# Reshaping a minibinder against a DUF1330 domain

The starting design is a 69-residue minibinder that lays two helices against its target, a DUF1330 domain-containing protein. All structures and effects on binding described here come from computer prediction, and none from laboratory measurement.

Target sequence: MPKGYIIGHITVNDPEAYKEYIERDTPILLSHGARPIVRGGKAEVLEGETFERHVIFEFDSYEAALAAYNDPDYQEVAEIRRRTADSVILVVEGV

Starting binder: SNPMSRETIRWMMRQLRRYRFRLRRNLRRRARRAAAGRGTEEDAEAAEADRQAIRNIRASLRRLRSELQ

The two are predicted to dock like this:
């Protein structure tokens, strides 16, 4: 069964407030079976313009990744991210 | 594979326990509202979602504990 991924590209504007988001979003994602593969690791932009921080969470399926994103508890916490960072968040199916 | 460090696993388990504590607190608060005649349909739906989330947290904690073995 193909895995599903939440991929986030983020530039943090308010680091202290953003820390609260990380502490609160992580257990929600884990409760949906998320496995962190990339969480703000070293990154270099080789072409184009993009964000400063990158995250990838693996899930057992595309649908599981979407369910985690659409969880009302997660969406409440995501408002902290929206106020404190610029971001692009997407869900992608793997092979 | 690339297994997580023991430190990261322990941190994740701490966050899961904190979240479970908050969900349990919310469930008690909603139960008190219902007992006082102030419960709503929204409260009941949120309570069921919280109970499911607690079940999922237990499964996640079991999986993380096995990775520490």
């Amino acid at each position: 069964m193909p895995k599903g991924y939440i991929i986030g590209h983020i530039t943090v504007n308010d680091p202290e407030a953003y820390k609260e988001y990380i502490e609160r979003d992580t257990p929600i994602l884990l409760s949906h079976g998320a496995r962190p593969i990339v969480r703000g690791g070293k990154a270099e932009v080789l072409e184009g313009e993009t964000f400063e921080r990158h995250v990838i969470f693996e899930f057992d399926s595309y649908e599981a990744a979407l369910a985690a994103y659409n969880d009302p508890d997660y969406q409440e916490v995501a408002e902290i991210r929206r106020r404190t960072a610029d971001s692009v968040i997407l869900v992608v199916e793997g092979v | 594979s690339n297994p997580m460090s023991r430190e990261t696993i322990r941190w994740m388990m701490r966050q899961l326990r904190r979240y479970r504590f908050r969900l349990r607190r919310n469930l008690r608060r909603r139960a008190r509202r219902a007992a006082a005649g102030r419960g709503t349909e929204e409260d009941a739906e949120a309570a069921e979602a919280d109970r499911q989330a607690i079940r999922n947290i237990r499964a996640s904690l079991r999986r993380l504990r096995s990775e520490l073995q």

The binder's first helix sets Trp11, Met12, Gln15, Leu16 and Tyr19 against a surface that includes the target's Thr26, Pro27, Ile28, Leu30 and Pro36. Its second helix reaches target Ser31 through Asn56 and the backbone of target Leu30 through Ser60. Each mutant is compared with the parent, meaning the best design up to that point.

## 1. Met12 to Ser and Ser60 to Asp

Met12, in the first helix, rests on target Leu30 and Pro36, while Ser60, in the second, hydrogen-bonds to the Leu30 backbone. Introducing both mutations sharply decreases predicted affinity, and the parent stays.

The mutant has no reliable placement on the target. Serine gives up hydrophobic bulk and aspartate cannot donate a hydrogen bond to a carbonyl, so either could be responsible.

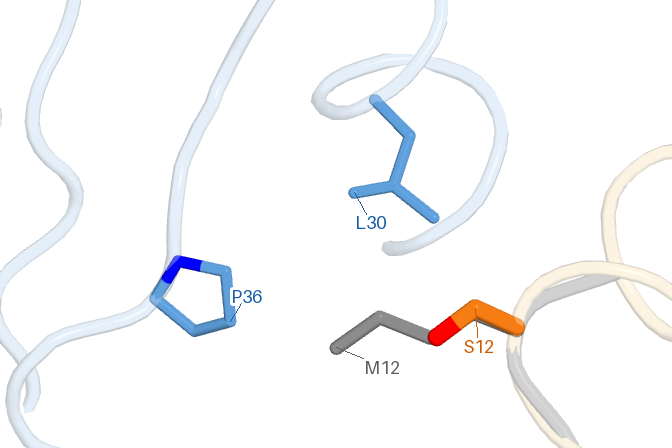
Met12 to Ser, overlaid on the parent's pose by target Leu30 and Pro36, with the old side chain gray, the new one orange and target residues blue. Throughout, dashed lines are the polar contacts of just the one model drawn; the text counts only contacts that most of the models share.

## 2. Ser60 to Gln

This mutation lengthens the side chain that hydrogen-bonds to target Leu30. Think of it as a large upgrade to predicted binding. The mutant becomes the parent.

Gln60 hydrogen-bonds to the backbones of both target Leu30 and Ala34 and lies against Leu30, while binder Ile57 gains contact with target Ser31. The longer reach and amide tip probably suit this exposed backbone.

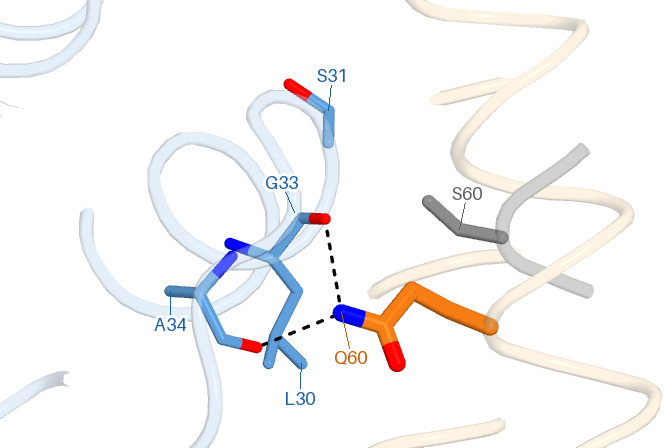
Ser60 to Gln, with target Leu30, Ser31, Gly33 and Ala34.

## 3. Leu16 to Tyr and Arg22 to Phe

In the first helix, Leu16 sits against target Pro27 and Leu30, and Arg22 has no lasting partner in this parent. What the pair does, basically, is greatly reduce predicted binding, so neither mutation is kept.

No dependable pose emerges. A ring may crowd the space at position 16, but the two effects cannot be separated.

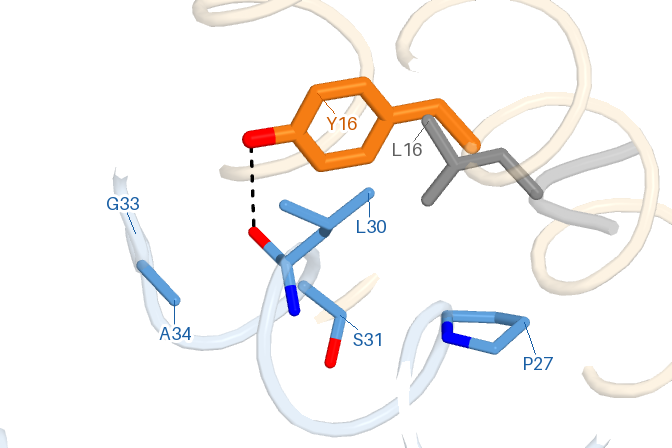
Leu16 to Tyr, with target Pro27, Leu30, Ser31, Gly33 and Ala34.

## 4. Gln60 to Leu

Gln60 bonds to the backbones of target Leu30 and Ala34. If leucine is introduced, the predicted verdict for binding is impairment, and glutamine stays.

Leu60 touches target Ser31 and Gly33, and the binder repositions, taking Trp11 away from target Ile22 and Glu23. Leucine's side chain cannot form hydrogen bonds, which may explain the cost.

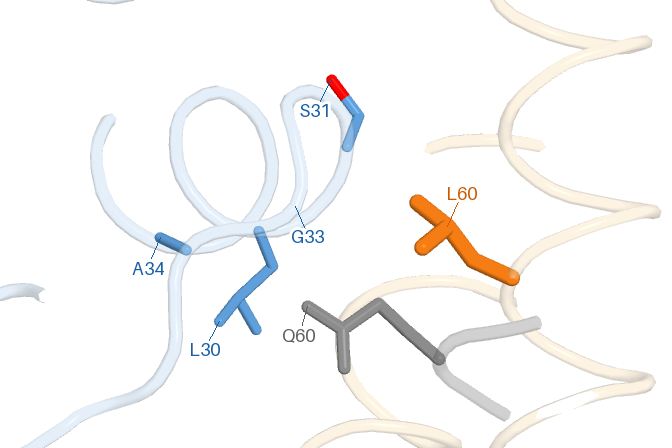
Gln60 to Leu, with target Leu30, Ser31, Gly33 and Ala34.

## 5. Leu16 to Phe

Here the leucine lying on target Pro27 and Leu30 is replaced alone. Modelled against the target, this mutant shows a large loss in affinity and is dropped.

Its position on the target becomes uncertain. Phenylalanine is still hydrophobic, so the likely problem is the size and shape of its ring.

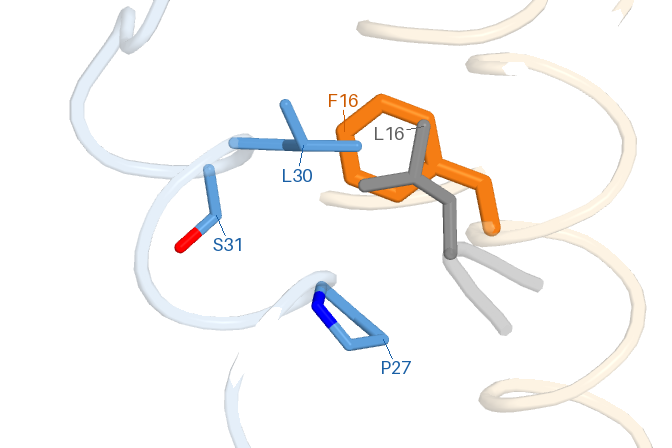
Leu16 to Phe, with target Pro27, Leu30 and Ser31.

## 6. Tyr19 to Asp

Tyr19, in the first helix, covers target Pro27, Ile28, Ser31 and Asp73, and hydrogen-bonds to Asp73. The predicted outcome of the mutation is a severely destabilized complex, so tyrosine remains.

The prediction finds no convincing arrangement. Aspartate removes the broad ring and brings negative charge toward a target carboxylate, and both probably hurt.

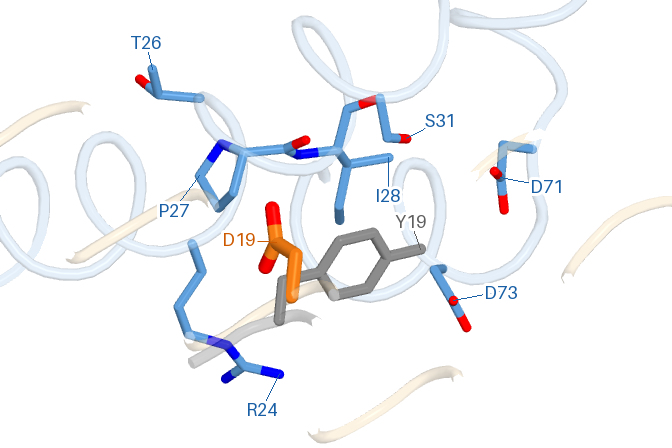
Tyr19 to Asp, overlaid on the parent's pose, with target residues including Pro27, Ile28, Ser31 and Asp73.

## 7. Tyr19 to Ile and Leu23 to Asn

Tyr19 bonds to target Asp73, which Leu23, one turn along the helix, only grazes. Introducing these mutations decreases predicted affinity, and the parent is retained.

The binder settles differently. Ile19 keeps target Pro27 and Ser31 but loses Ile28 and Asp73, and Asn23 finds no regular partner. Isoleucine plausibly replaces only part of the ring's packing, though Asn23 may share the blame.

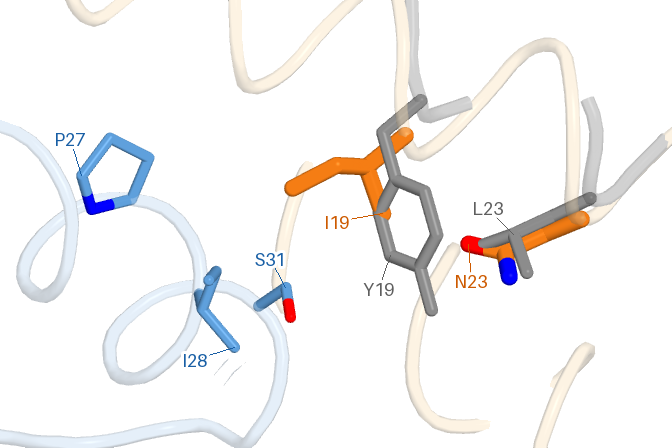
Tyr19 to Ile and Leu23 to Asn, with the old binder overlaid on the new pose by target Pro27, Ile28 and Ser31.

## 8. Asp50 to Ser

Asp50, in the second helix, lies near target Asp73, another negative charge. Think of the mutation as an upgrade to predicted binding. It is carried forward.

Ser50 makes no persistent target contact, so the gain probably comes from relieving repulsion. Elsewhere, binder Met4 moves from target Pro36 to Arg35, Gln15 reaches target Leu30, and Leu16 meets target Ser31.

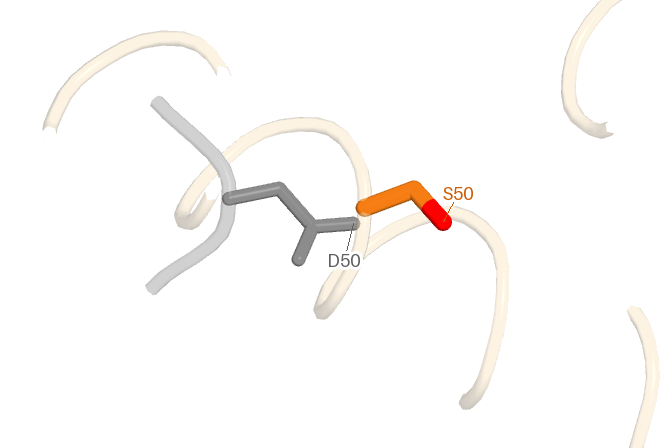
Asp50 to Ser, with no target residue near enough to be drawn.

## 9. Arg63 to Phe

Arg63, in the second helix, forms a salt bridge with the target's Asp60 but also sits near the like-charged target Arg35. What the mutation does, basically, is sharply reduce predicted binding. Arginine stays.

Phe63 does not engage the target, and the binder slides into a different pose. The salt bridge seems to be worth more than the nearby repulsion costs.

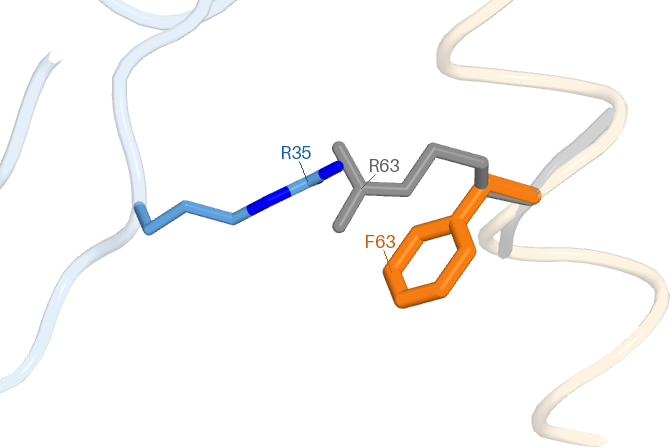
Arg63 to Phe, with the old binder overlaid on the new pose by target Arg35.

## 10. Gln15 to Leu and Leu16 to Ile

Gln15 contacts target Pro27 and Leu30, and its neighbor Leu16 now contacts Leu30 and Ser31. If both mutations are introduced, the predicted verdict is essentially no change, and the parent stands.

In an altered pose, Leu15 lies on target Glu23, Thr26 and Pro27, and Ile16 on Pro27 and Leu30. Binder Gln60 leaves target Ser31 and Gly33. Gains and losses may simply cancel.

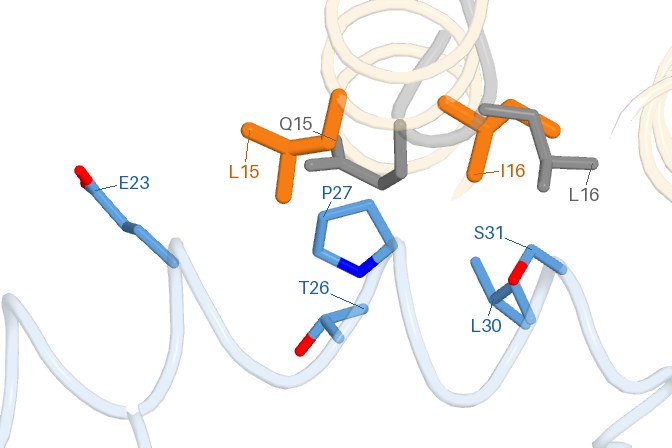
Gln15 to Leu and Leu16 to Ile, with target Glu23, Thr26, Pro27, Leu30 and Ser31.

## 11. Tyr19 to Gln

Tyr19 spans target Pro27, Ile28 and Ser31 while bonding to Asp73. Modelled against the target, this mutant suffers a large loss in affinity and is set aside.

No trustworthy pose results. Glutamine can donate a hydrogen bond, so that ability alone appears insufficient without tyrosine's reach and flat surface.

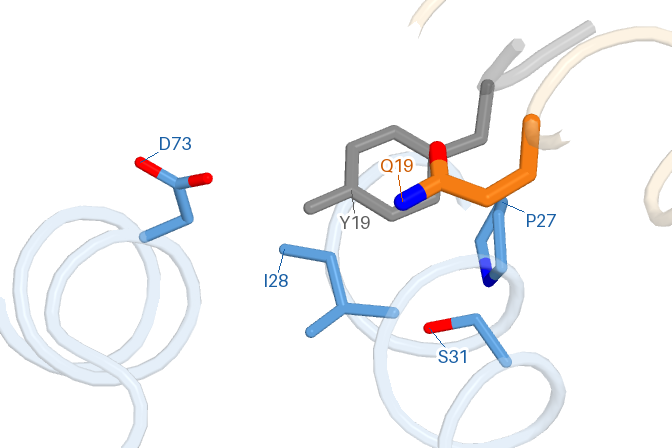
Tyr19 to Gln, with target Pro27, Ile28, Ser31 and Asp73.

## 12. Asn26 to Arg and Ala49 to His

Neither Asn26 in the first helix nor Ala49 in the second consistently touches the target. The predicted outcome of mutating both is a more stable complex, and this mutant becomes the parent.

Arg26 forms a salt bridge with target Asp73. His49 hydrogen-bonds to target Asp71 and nestles against Asp71, Pro72 and Asp73. Both longer side chains plausibly complement this acidic patch, but neither can be credited alone.

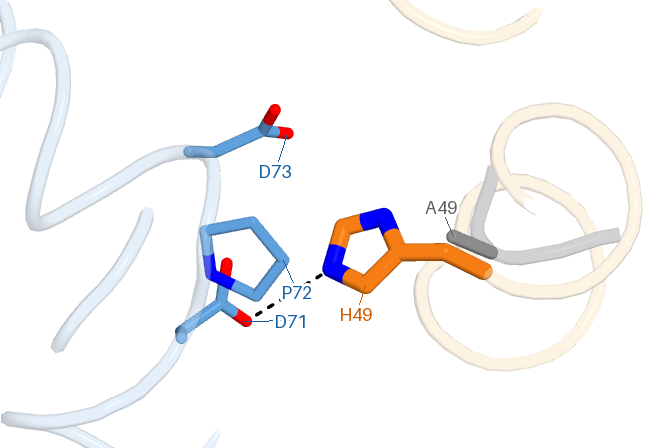
Ala49 to His, with target Asp71, Pro72 and Asp73.

## 13. Leu16 to Val

Leu16 still rests against target Leu30 and Ser31. Introducing valine greatly decreases predicted affinity, so leucine is kept.

Val16 touches target Pro27 and Leu30 instead, while binder Gln15 loses target Leu30 and His49 loses its packing against target Asp71. The shorter side chain may fill the space poorly, and valine is also less favorable in a helix.

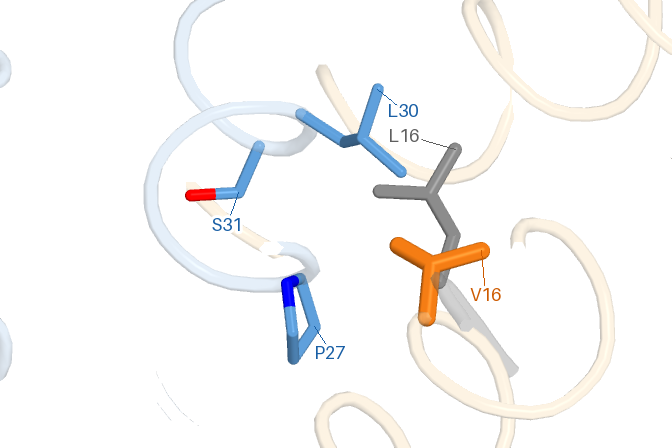
Leu16 to Val, with target Pro27, Leu30 and Ser31.

## 14. Leu16 to Ile

This mutation keeps the volume of the residue on target Leu30 and Ser31 but moves its branch point. Think of it as a large downgrade to predicted binding. The parent is unchanged.

Ile16 contacts target Pro27 and Leu30, and the binder shifts, parting Trp11 from target Arg39. Shape appears to matter, but so does context: the same mutation belongs to the neutral pair in mutant 10, where Leu15 or the earlier parent may accommodate it.

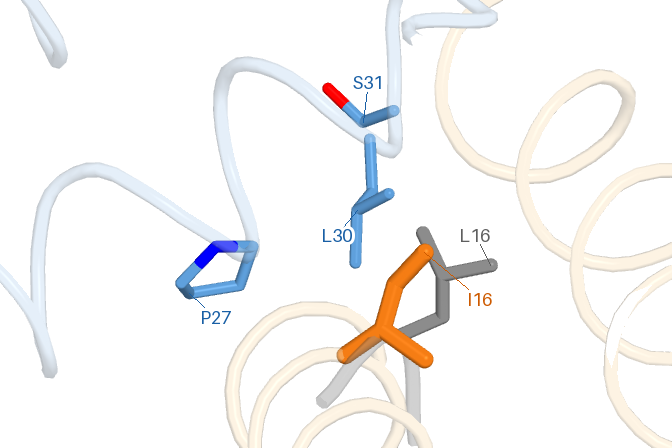
Leu16 to Ile, with target Pro27, Leu30 and Ser31.

## 15. Gln60 to Trp

In this parent, Gln60 lies against target Ser31 and Gly33, without its earlier backbone bonds. What tryptophan does, basically, is strongly reduce predicted binding, and it is not adopted.

Trp60 touches target Leu30 and bonds to its backbone, but the binder is displaced, with Met12 losing target Pro36 and Met4 losing target Arg35. The bulky ring probably makes its local contacts at the expense of the wider fit.

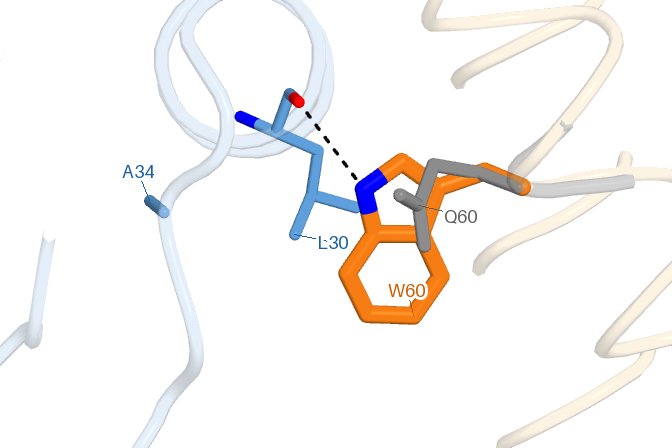
Gln60 to Trp, with the old binder overlaid on the new pose by target Leu30 and Ala34.

## 16. Asn56 to Tyr and Gln60 to His

On the second helix, Asn56 just brushes target Ser31, and Gln60 meets Ser31 and Gly33. If both are replaced, the predicted verdict is severe impairment. The parent carries on.

The mutant cannot be placed with confidence. Two rings one turn apart may crowd this surface, though either alone could be the cause.

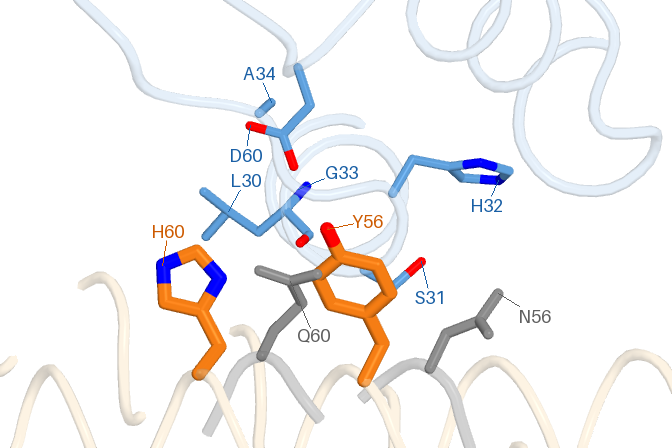
Asn56 to Tyr and Gln60 to His, with target residues including Leu30, Ser31, Gly33 and Ala34.

## 17. Tyr19 to Val

Tyr19 retains its contacts with target Pro27, Ile28 and Ser31 and its bond to Asp73. Modelled against the target, the valine mutant shows a large loss in affinity and is discarded.

There is no well-defined pose. Valine lacks both ring and hydroxyl, and, as with isoleucine, hydrophobic character alone seems inadequate.

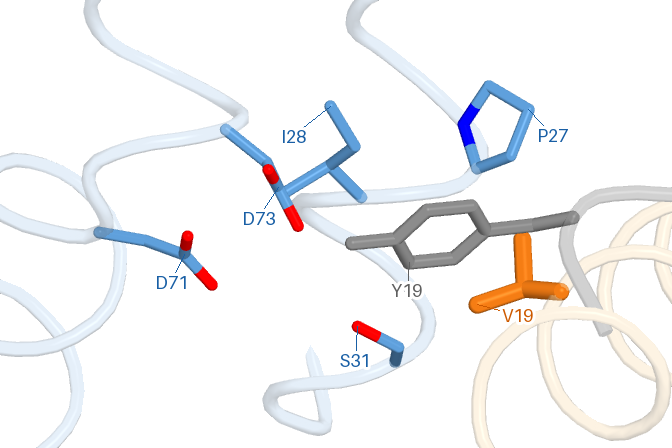
Tyr19 to Val, with target Pro27, Ile28, Ser31, Asp71 and Asp73.

## What this target wants from a binder

The best design is mutant 12, which combines Ser60 to Gln, Asp50 to Ser, Asn26 to Arg and Ala49 to His. Its predicted binding is far better than the starting design's, and its interface is modelled with confidence.

Final binder: SNPMSRETIRWMMRQLRRYRFRLRRRLRRRARRAAAGRGTEEDAEAAEHSRQAIRNIRAQLRRLRSELQ

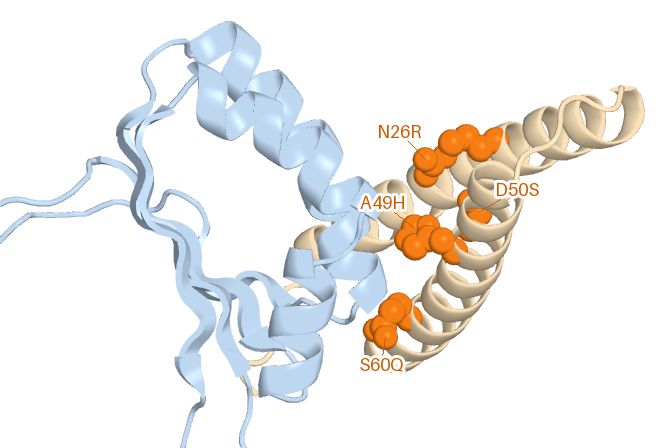
The final complex, with the target pale blue, the binder pale orange and side chains that differ from the start as orange spheres.

The predictions favor a closely fitted first helix over target Pro27, Ile28, Leu30 and Ser31. Binder position 19 does best with tyrosine, which combines broad packing with a hydrogen bond to target Asp73. Position 16 prefers leucine: rings fare badly, as do valine and isoleucine introduced alone. Binder Met4, Trp11, Met12 and Gln15 extend the interface, although no single mutant establishes what each needs.

On the second helix, the predictions favor glutamine at position 60, a flexible polar side chain beside the target's Leu30 to Ala34 stretch. They also favor keeping binder Arg63 opposite target Asp60. Around target Asp71 and Asp73, they reward positive charge and hydrogen-bonding groups, supplied together by binder Arg26 and His49, with a neutral serine at position 50.

The changes to avoid, by these predictions, are negative charge near target Asp73, loss of the ring at binder position 19 or the salt bridge at 63, and aromatic bulk at 16 or 60.